Designing an antibody Fv against ribosome-binding factor A

The binder covered a patch of bacterial ribosome-binding factor A made of a helix, the loop after it and the start of a strand. The helix offered acidic side chains beside an exposed leucine, while the loop offered a proline, a histidine and backbone groups available for hydrogen bonding.

Target sequence: MESLRLKKIESTYKDTMTELLLTSVSDPFLHDVQITEIKISPDLHQARVYFYIADRTREREVLKGFRRSKGFLKKELSVRVQLRYVPDLDFFYDDQVEKNQKMDELFRQINHPK

Starting design: VH: QVQLQQSGAEVKKPGSSVKVSCKASGGTFSSNVISWVRQAPGQGLEWMGGIFPRLGHANYAQKFQGRVTITADESTSTAYMELSSLRSEDTAVYYCAQISRRQRGLGYWGKGTLVTVSS VL: SYVLTQPPSASGTPGQRVAISCSGSNSNIGFNLIHWYQQLPGAAPKLLIYSNNNRPSGVPDRFSGSNSGTSASLAISRLQSEDEADYYCAAIDHNLRGWVFGGGTKVTVL

Structure prediction before any mutation:
């Protein structure tokens, strides 16, 4: 029951943050960032926001952009999702996407050795 | 790449409605924004509104509020724009456009749908 | 009138540099990223410059963008006959909660 509600909240946050990045957030450091996953603590006070960018050398730039945009993002999430608690946001690069891409490249090389 | 295919040209009488479709292929539809932009003959570009399909969130320019309805069908990757109470000044080419997620600009455009409103 | 202000026309000869201004406000250019669109005769607009000064793949480096405060500029260096088109600046306006465009600048290559 509570786990299913938490999953819905996480999904709504992910979709809402994606919409905000496309329509409202204008920080140039965030122009190519994708949200891959949001995990929210059971007490709803903390959210881990995972992101991906194709050029990982820009990770520090993106983190700076998120820090500048955090207040705006929290305000908009509180208005659009209408939760009793607005979790604090922490941002992390999603290196699982990068690991999966490397495994796919290796798989292609093995099956197409040329 | 993303391609946007719009429905064909239409001729309408004043007071009627028009519904233009925009089918997306080759990209992400549900978690992206589709906008509608019109251009009257010899005039500039005018944003009408847009939609984020997964959340069903449509937003409209104030000028068109109450006359325009923008919807999306995720199963067919198709957005729709319906403009009601048509007047002669609504004669224009109507474009759909999708945000390029990596660039945040309107990176993909349909070819446009000419809507002519005349008696 | 248009929320963003552009000159209605600009011209140059092949090889020259042409610049197009775009004037806005704190709620659009001064807050959000500015983009530029090229519209060839009879065609849909095409994204030419995104996020102030970046070129999409396939756009020649003779196109460049800049911005300062509530103003932006598109420059076309080494002007060519195929650059004859209409050019629009655009940004999201946070007060109007949507896209705003300039009125367009017709570039003529003499």
């Amino acid at each position: 029951m509570e786990s299913l509600r938490l999953k819905k909240i996480e999904s709504t946050y992910k979709d809402t943050m994606t919409e905000l990045l496309l329509t409202s957030v204008s920080d140039p450091f965030l122009h190519d960032v994708q949200i891959t996953e949001i995990k929210i603590s059971p007490d709803l006070h903390q959210a881990r926001v995972y992101f991906y960018i194709a050029d990982r050398t820009r990770e520090r730039e993106v983190l700076k952009g998120f820090r500048r945009s955090k207040g705006f993002l929290k305000k908009e999430l509180s208005v659009r999702v209408q939760l009793r608690y607005v979790p604090d946001l922490d941002f992390f690069y999603d290196d699982q996407v990068e690991k999966n891409q490397k495994m796919d490249e290796l798989f292609r090389q093995i099956n197409h050795p040329k | 790449q993303v391609q946007l295919q719009q429905s064909g040209a239409e001729v309408k009488k004043p007071g009627s409605s028009v519904k233009v479709s925009c089918k997306a292929s080759g990209g992400t539809f549900s978690s992206n924004v589709i906008s509608w932009v019109r251009q009257a003959p010899g005039q500039g570009l005018e944003w009408m509104g847009g939609i984020f399909p997964r959340l069903g969130h449509a937003n409209y320019a104030q000028k068109f509020q109450g006359r325009v309805t923008i919807t999306a069908d995720e199963s067919t990757s198709t957005a729709y724009m319906e403009l009601s109470s048509l007047r002669s000044e609504d004669t224009a080419v109507y474009y759909c456009a999708q945000i390029s997620r990596r660039q945040r600009g309107l990176g993909y455009w349909g070819k446009g749908t000419l809507v002519t409103v005349s008696s | 009138s248009y929320v963003l202000t552009q000159p209605p026309s600009a011209s140059g000869t092949p090889g020259q540099r042409v610049a197009i201004s775009c004037s806005g406000s704190n709620s659009n250019i001064g807050f959000n990223l500015i983009h530029w669109y090229q519209q060839l005769p009879g065609a849909a607009p095409k994204l030419l410059i995104y996020s102030n000064n970046n070129r999409p793949s396939g756009v020649p480096d003779r196109f460049s963008g800049s911005n300062s405060g509530t103003s932006a500029s598109l420059a076309i260096s080494r002007l060519q006959s195929e650059d004859e088109a209409d050019y629009y600046c655009a940004a999201i306006d946070h007060n109007l909660r949507g896209w705003v465009f300039g009125g367009g600048t017709k570039v003529t290559v003499l």

All structures and rankings here were computed, and none was measured. Numbering runs sequentially along each chain, without an antibody scheme. Binder residues carry VH or VL, and unprefixed residues belong to the target. Each mutant was made from, and compared with, the incumbent, the best design up to that point.

1. VH Arg54→Lys / VH Arg101→Ile / VL Leu33→Thr. VH Arg54 formed a salt bridge with Asp15, VH Arg101 lay against Leu22, and VL Leu33 covered Ser26 and Pro28. The mutant ranked higher and became the incumbent. The lysine kept the salt bridge, the isoleucine grazed Leu22, His31 and Gln34, and the threonine stayed on Pro28 while hydrogen-bonding to Ser26 through its backbone. Removing a charge beside hydrophobic Leu22 may have helped, although no change was tested alone.

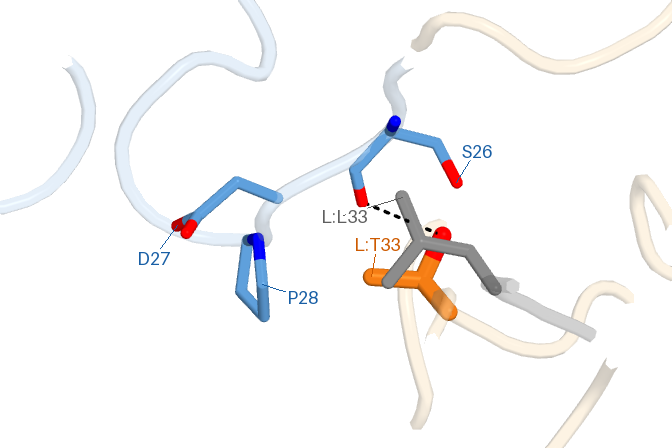
VL Leu33→Thr near Ser26, Asp27 and Pro28, with the old side chain gray, the new one orange and target residues blue. Each close-up shows one of several predicted models, with close polar atoms joined by dashes; the description keeps to bonds found in a majority of the models.

2. VH Leu55→Met / VH His57→Glu / VH Ile99→Leu. VH Leu55 touched Asp15, VH His57 hydrogen-bonded to Glu19, and VH Ile99 met Leu22. This mutant ranked far lower. It could not be placed reliably on the target, but repulsion between the new glutamate and Glu19 is a plausible cause.

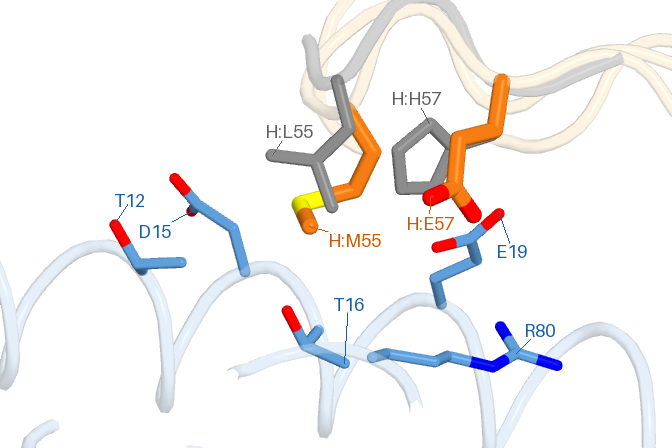
VH Leu55→Met / VH His57→Glu laid onto the incumbent's pose, near Asp15, Thr16 and Glu19.

3. VH Ser100→Thr / VL Phe31→Ser / VL Tyr50→Thr / VL Trp99→Thr. VL Tyr50, a framework residue, brushed His31, and the others had no lasting contact. Together the changes were predicted to be helpful and were kept. VH Thr100 just reached Leu22, while the new VL residues made no steady contact. Elsewhere, VH Phe52 gained Leu22 and VH Ile101 settled against Gln34, though VH Val33 lost Thr23 and VL Asn32 lost its bond to Ser26. The benefit may have been indirect, through loop positioning.

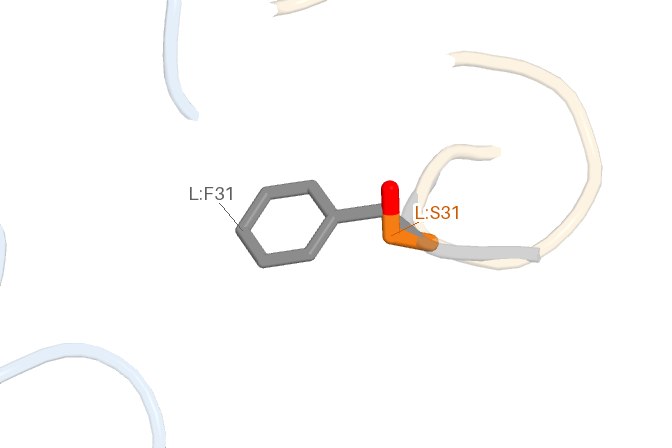
VL Phe31→Ser, with no target residue near enough to draw.

4. VH Phe52→Tyr / VH Arg104→Gln. The phenylalanine, in CDR-H2, lay across Thr18, Glu19 and Leu22. The arginine, in CDR-H3, hydrogen-bonded to the backbone of Leu21 and Val33 and pressed on Leu21, Leu22 and His31. The pair ranked worse. Tyrosine lost Thr18, while glutamine touched Ser26 and His31 and bonded to the Leu30 backbone instead. Either a poorer ring fit or glutamine's shorter reach could account for this.

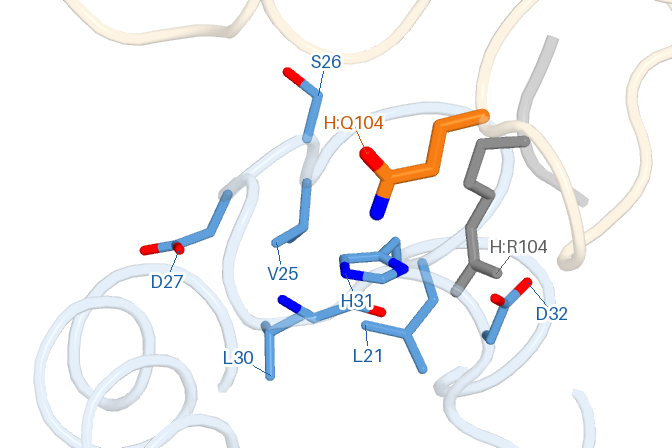
VH Arg104→Gln among Leu21, Ser26, Leu30 and His31.

5. VH Phe52→Tyr / VH Thr100→Asn / VL Ile92→Arg. The phenylalanine sat on the helix as before, VH Thr100 grazed Leu22, and VL Ile92 skimmed Thr23 and Ser24. The mutant was expected to be a much weaker binder. The arginine bonded to the Thr23 backbone, but tyrosine again lost Thr18 and the asparagine held no contact. Other residues lost packing on Gln34, Ser26 and Pro28, which probably outweighed the new bond.

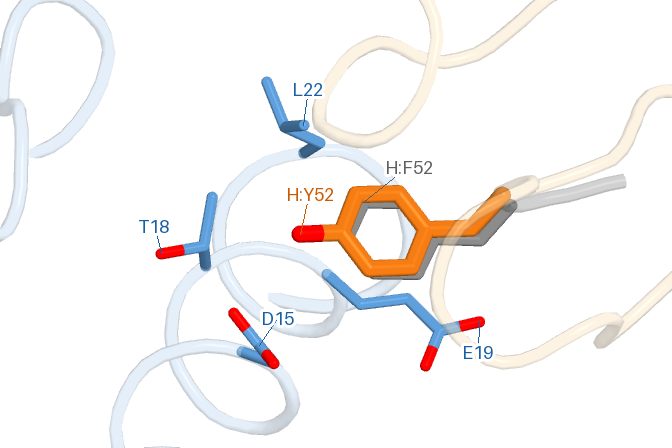
VH Phe52→Tyr beside Asp15, Thr18, Glu19 and Leu22.

6. VH Ile101→Thr / VL Thr33→Leu. VH Ile101 rested on Thr18 and Gln34, and VL Thr33 on Ser26 and Pro28. This mutant ranked better and replaced the incumbent. The new threonine, β-branched like isoleucine, met Leu22 and Gln34. The restored leucine held only Pro28, and VH Arg104 lost Leu22. These contacts do not explain the gain.

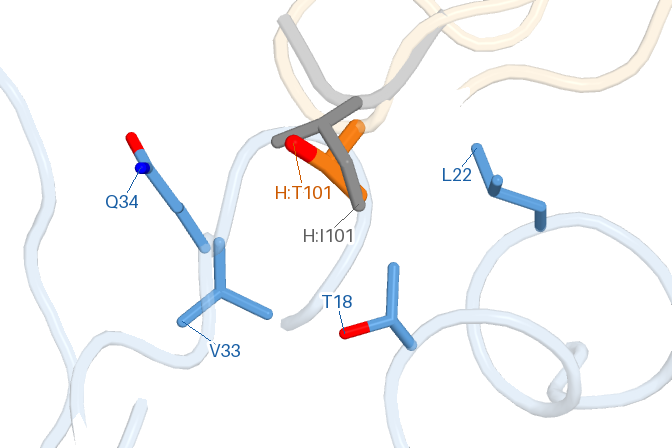
VH Ile101→Thr near Thr18, Leu22, Val33 and Gln34.

7. VH Phe52→Pro / VH Thr101→Asn / VL Leu33→Asn / VL Asn52→Asp. VH Phe52 spanned Asp15, Thr18, Glu19 and Leu22, and VH Thr101 met Leu22 and Gln34. VL Leu33 lay on Pro28, which VL Asn52 only brushed. The combination ranked far worse, and no dependable complex emerged. Stripping hydrophobic cover from both helix and loop was the likely cost.

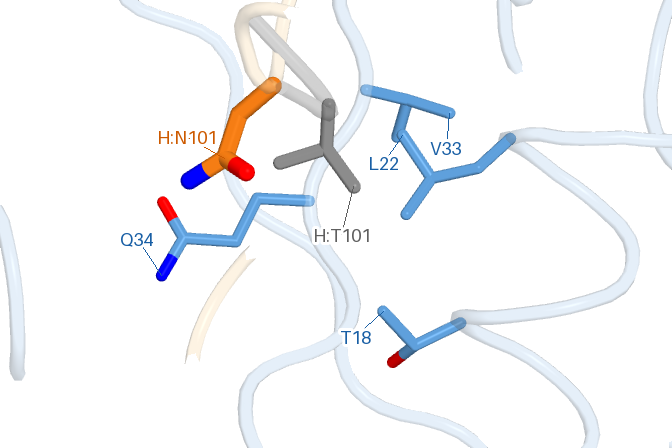
VH Thr101→Asn laid onto the incumbent's pose, near Leu22 and Gln34.

8. VH Thr101→Ile / VH Gln103→Thr / VL Thr50→Tyr. Of these, only VH Thr101 had steady contacts, with Leu22 and Gln34. The mutant ranked higher and was carried forward. Isoleucine kept both contacts, and its backbone and that of VH Arg102 hydrogen-bonded to the Asp32 backbone. VL Tyr50 lay against His31, which VH Thr103 grazed. VH Ile99 gained Leu22 and VH Arg104 bonded to the Asp27 backbone, although some packing elsewhere on Leu21, Pro28 and His31 was lost. Since this reversed changes from mutants 3 and 6, the gain may reflect how the whole combination seated CDR-H3.

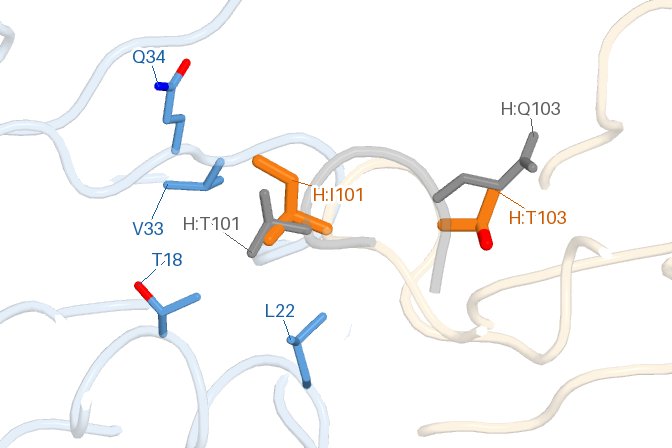
VH Thr101→Ile / VH Gln103→Thr near Thr18, Leu22, Val33 and Gln34.

9. VH Ser31→Asp / VH Thr100→Leu / VH Ile101→Leu / VL Arg97→Gln. VH Ile101 held Leu22, Gln34 and the Asp32 backbone. The other contacts were light: VH Ser31 with Thr18 and Leu22, VH Thr100 with Leu22, and VL Arg97 with Glu76. The set was predicted to be very harmful. The aspartate sat near Asp15, VH Leu101 kept only Leu22, the Asp32 bonds vanished, and VH Arg104 switched some backbone partners. Charge repulsion and a disturbed CDR-H3 probably both contributed.

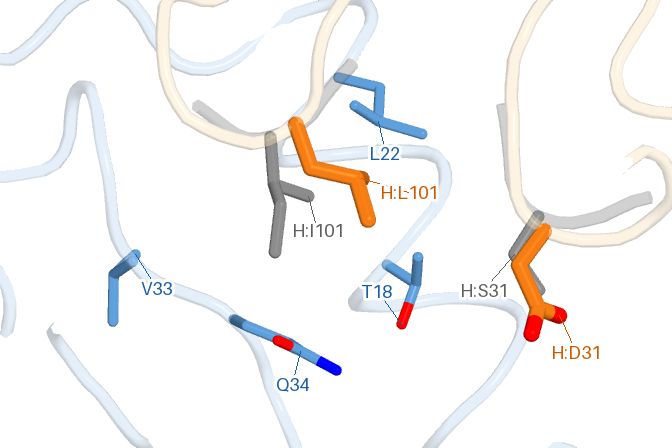
VH Ile101→Leu / VH Ser31→Asp near Thr18, Leu22 and Gln34.

10. VH Ile101→Thr / VH Arg104→Gln / VL Tyr50→Gln. VH Ile101 bridged Leu22 and Gln34, VH Arg104 bonded to the backbone of Leu21, Val25, Asp27 and Leu30, and VL Tyr50 touched His31. The mutant ranked lower. VH Gln104 kept only the Leu21 and Val25 bonds, the other new residues made no steady contact, and the Asp32 pairing was lost. A neutral amide presumably could not serve as many carbonyls as arginine's broad guanidinium group.

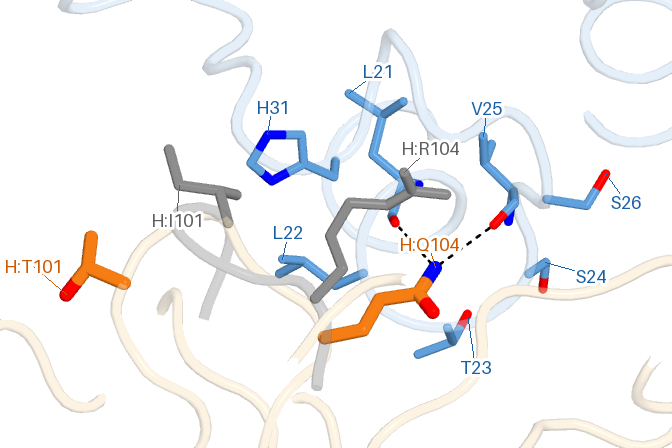
VH Arg104→Gln / VH Ile101→Thr near Leu21, Leu22, Val25 and His31.

11. VH Phe52→Trp / VH Leu55→Phe / VL Tyr50→Met. VH Phe52 covered the helix face, VH Leu55 met Asp15 and Thr16, and VL Tyr50 met His31. A much weaker binder was expected, and its placement was uncertain. Enlarging neighbouring CDR-H2 side chains may have crowded the helix.

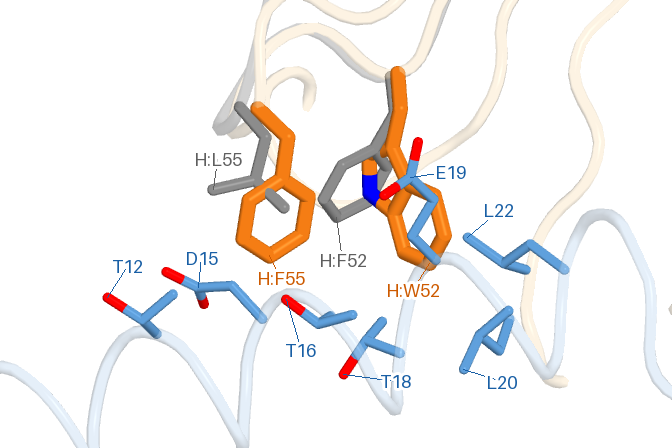
VH Phe52→Trp / VH Leu55→Phe laid onto the incumbent's pose, near Asp15, Thr16, Glu19 and Leu22.

12. VH Thr100→Pro / VH Ile101→Leu / VH Arg102→Tyr. This CDR-H3 stretch touched Leu22 and Gln34 and paired with the Asp32 backbone. The changes ranked far lower. Leucine preserved the side-chain packing and tyrosine hydrogen-bonded to Gln34, but the Asp32 pairing disappeared. VH Ile99 also lost Leu22, and VH Arg104 lost its Asp27 bond. The loop had probably changed shape, perhaps constrained by proline.

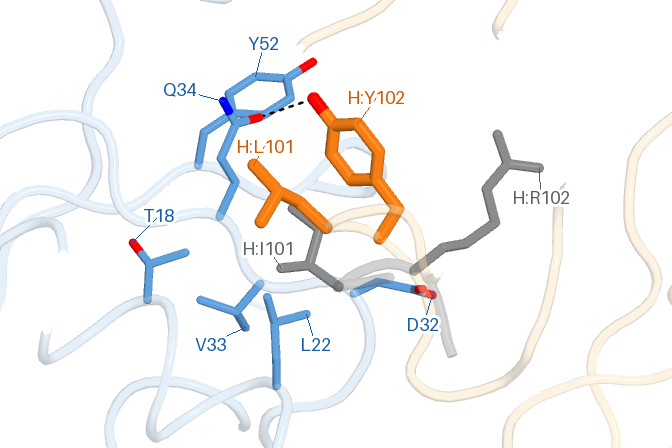
VH Ile101→Leu / VH Arg102→Tyr near Leu22, Asp32 and Gln34.

13. VH Phe52→Leu / VH Ile101→Tyr / VL Ser31→Glu. Both VH residues lay against Leu22 and nearby residues, while the VL Ser31 backbone bonded to Ser26. This mutant ranked far worse and gave no trustworthy pose. Losing the flat ring on the helix and adding bulk within CDR-H3 are both possible causes.

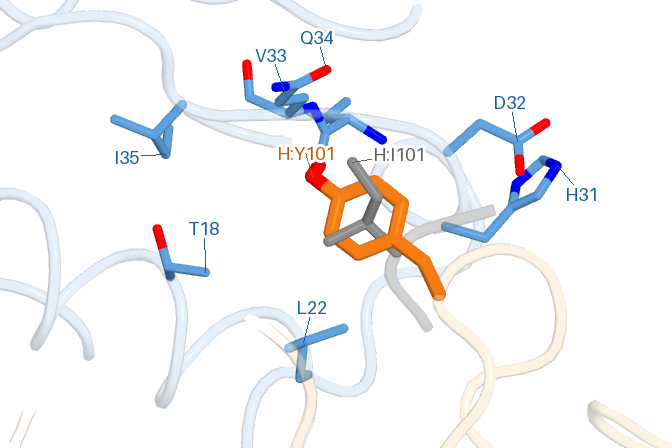
VH Ile101→Tyr near Leu22, His31, Asp32 and Gln34.

14. VH Arg104→Asn / VL Ile92→Leu / VL Arg97→Tyr. VH Arg104 held its backbone network, VL Ile92 touched Ser24, and VL Arg97 skimmed Glu76. The changes were predicted to be strongly harmful. Asparagine bonded only to Leu30 and tyrosine found no steady partner. Leucine added Thr23, but VL Asn32 and VL Ser51 left Pro28. Asparagine was probably too short to span the target loop.

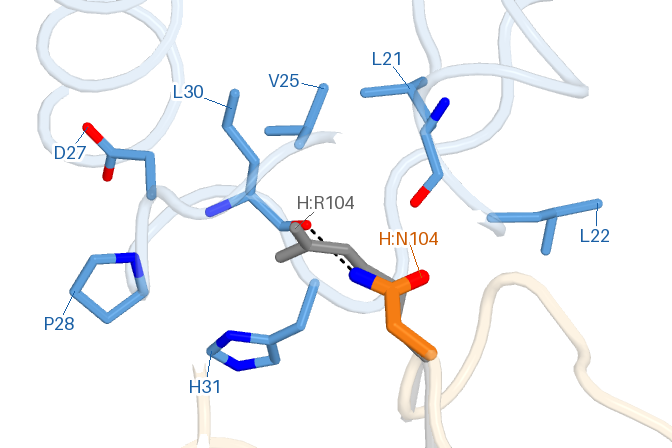
VH Arg104→Asn among Leu21, Val25, Asp27 and Leu30.

15. VH Ile101→Phe / VL Ser31→Phe / VL His94→Gln. VH Ile101 engaged Leu22, Asp32 and Gln34, and both VL residues hydrogen-bonded to Ser26. The mutant ranked below the incumbent. VH Phe101 lay on Val33 and Gln34 without Leu22, the Asp32 pairing broke, and the new VL residues merely brushed Ser26. Hydrogen bonds lost from both chains likely mattered.

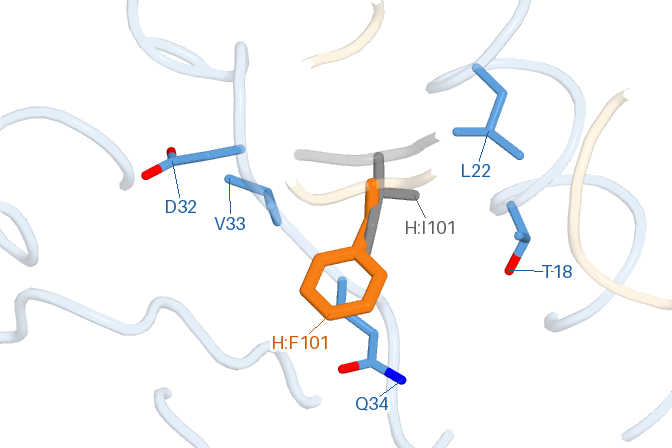
VH Ile101→Phe near Leu22, Asp32, Val33 and Gln34.

16. VH Ile101→Leu / VH Arg104→Tyr / VL Ile92→Ser. The VH residues anchored CDR-H3 to Leu22, Gln34 and the target backbone, and VL Ile92 met Ser24. The result ranked far lower. The pose shifted, with leucine keeping the Asp32 bond and serine only grazing Thr23. Tyrosine lay against Leu21, Leu30 and His31 but bonded only to Leu30, suggesting that aromatic packing could not replace arginine's hydrogen bonds.

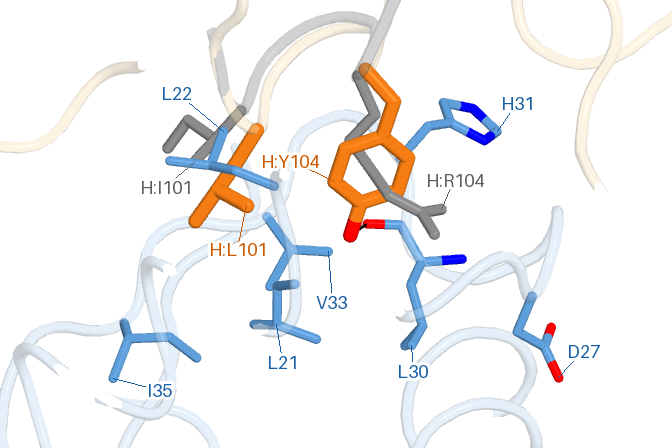
VH Arg104→Tyr / VH Ile101→Leu near Leu21, Leu22, Leu30 and His31.

Mutant 8 was the best design overall, ranking far above the start with a confidently predicted interface. Its net changes were VH Arg54→Lys / VH Ser100→Thr / VH Arg101→Ile / VH Gln103→Thr / VL Phe31→Ser / VL Trp99→Thr.

Final design: VH: QVQLQQSGAEVKKPGSSVKVSCKASGGTFSSNVISWVRQAPGQGLEWMGGIFPKLGHANYAQKFQGRVTITADESTSTAYMELSSLRSEDTAVYYCAQITIRTRGLGYWGKGTLVTVSS VL: SYVLTQPPSASGTPGQRVAISCSGSNSNIGSNLIHWYQQLPGAAPKLLIYSNNNRPSGVPDRFSGSNSGTSASLAISRLQSEDEADYYCAAIDHNLRGTVFGGGTKVTVL

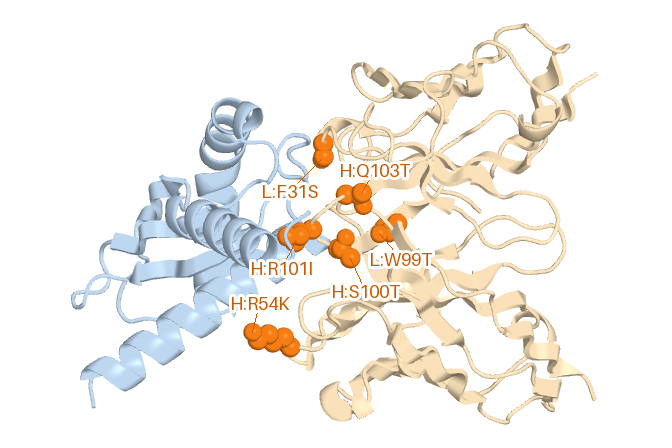
The final complex, with the target pale blue, the binder pale orange and side chains that differ from the start as orange spheres.

On the helix, the predictions favored phenylalanine at VH 52 and aliphatic side chains at VH 33, 99 and 101 around Leu22. Along its acidic stretch, they favored VH Lys54 opposite Asp15, VH Leu55 beside it and VH His57 bonded to Glu19. At VH 101, β-branched isoleucine or threonine each suited a particular context.

On the loop, they favored arginine at VH 104 reaching the target backbone, with the main chain of VH 101 and 102 paired to Asp32. VL completed the rim with hydrogen bonds to Ser26 from VL Ser31 and VL His94, small polar residues against Pro28, and VL Tyr50 on His31.

The predictions disfavored acidic residues near Asp15 or Glu19, leucine or aromatics at VH 101, and every mutant that replaced VH Phe52 or VH Arg104. Because changes always came in groups, each of these preferences remains an inference.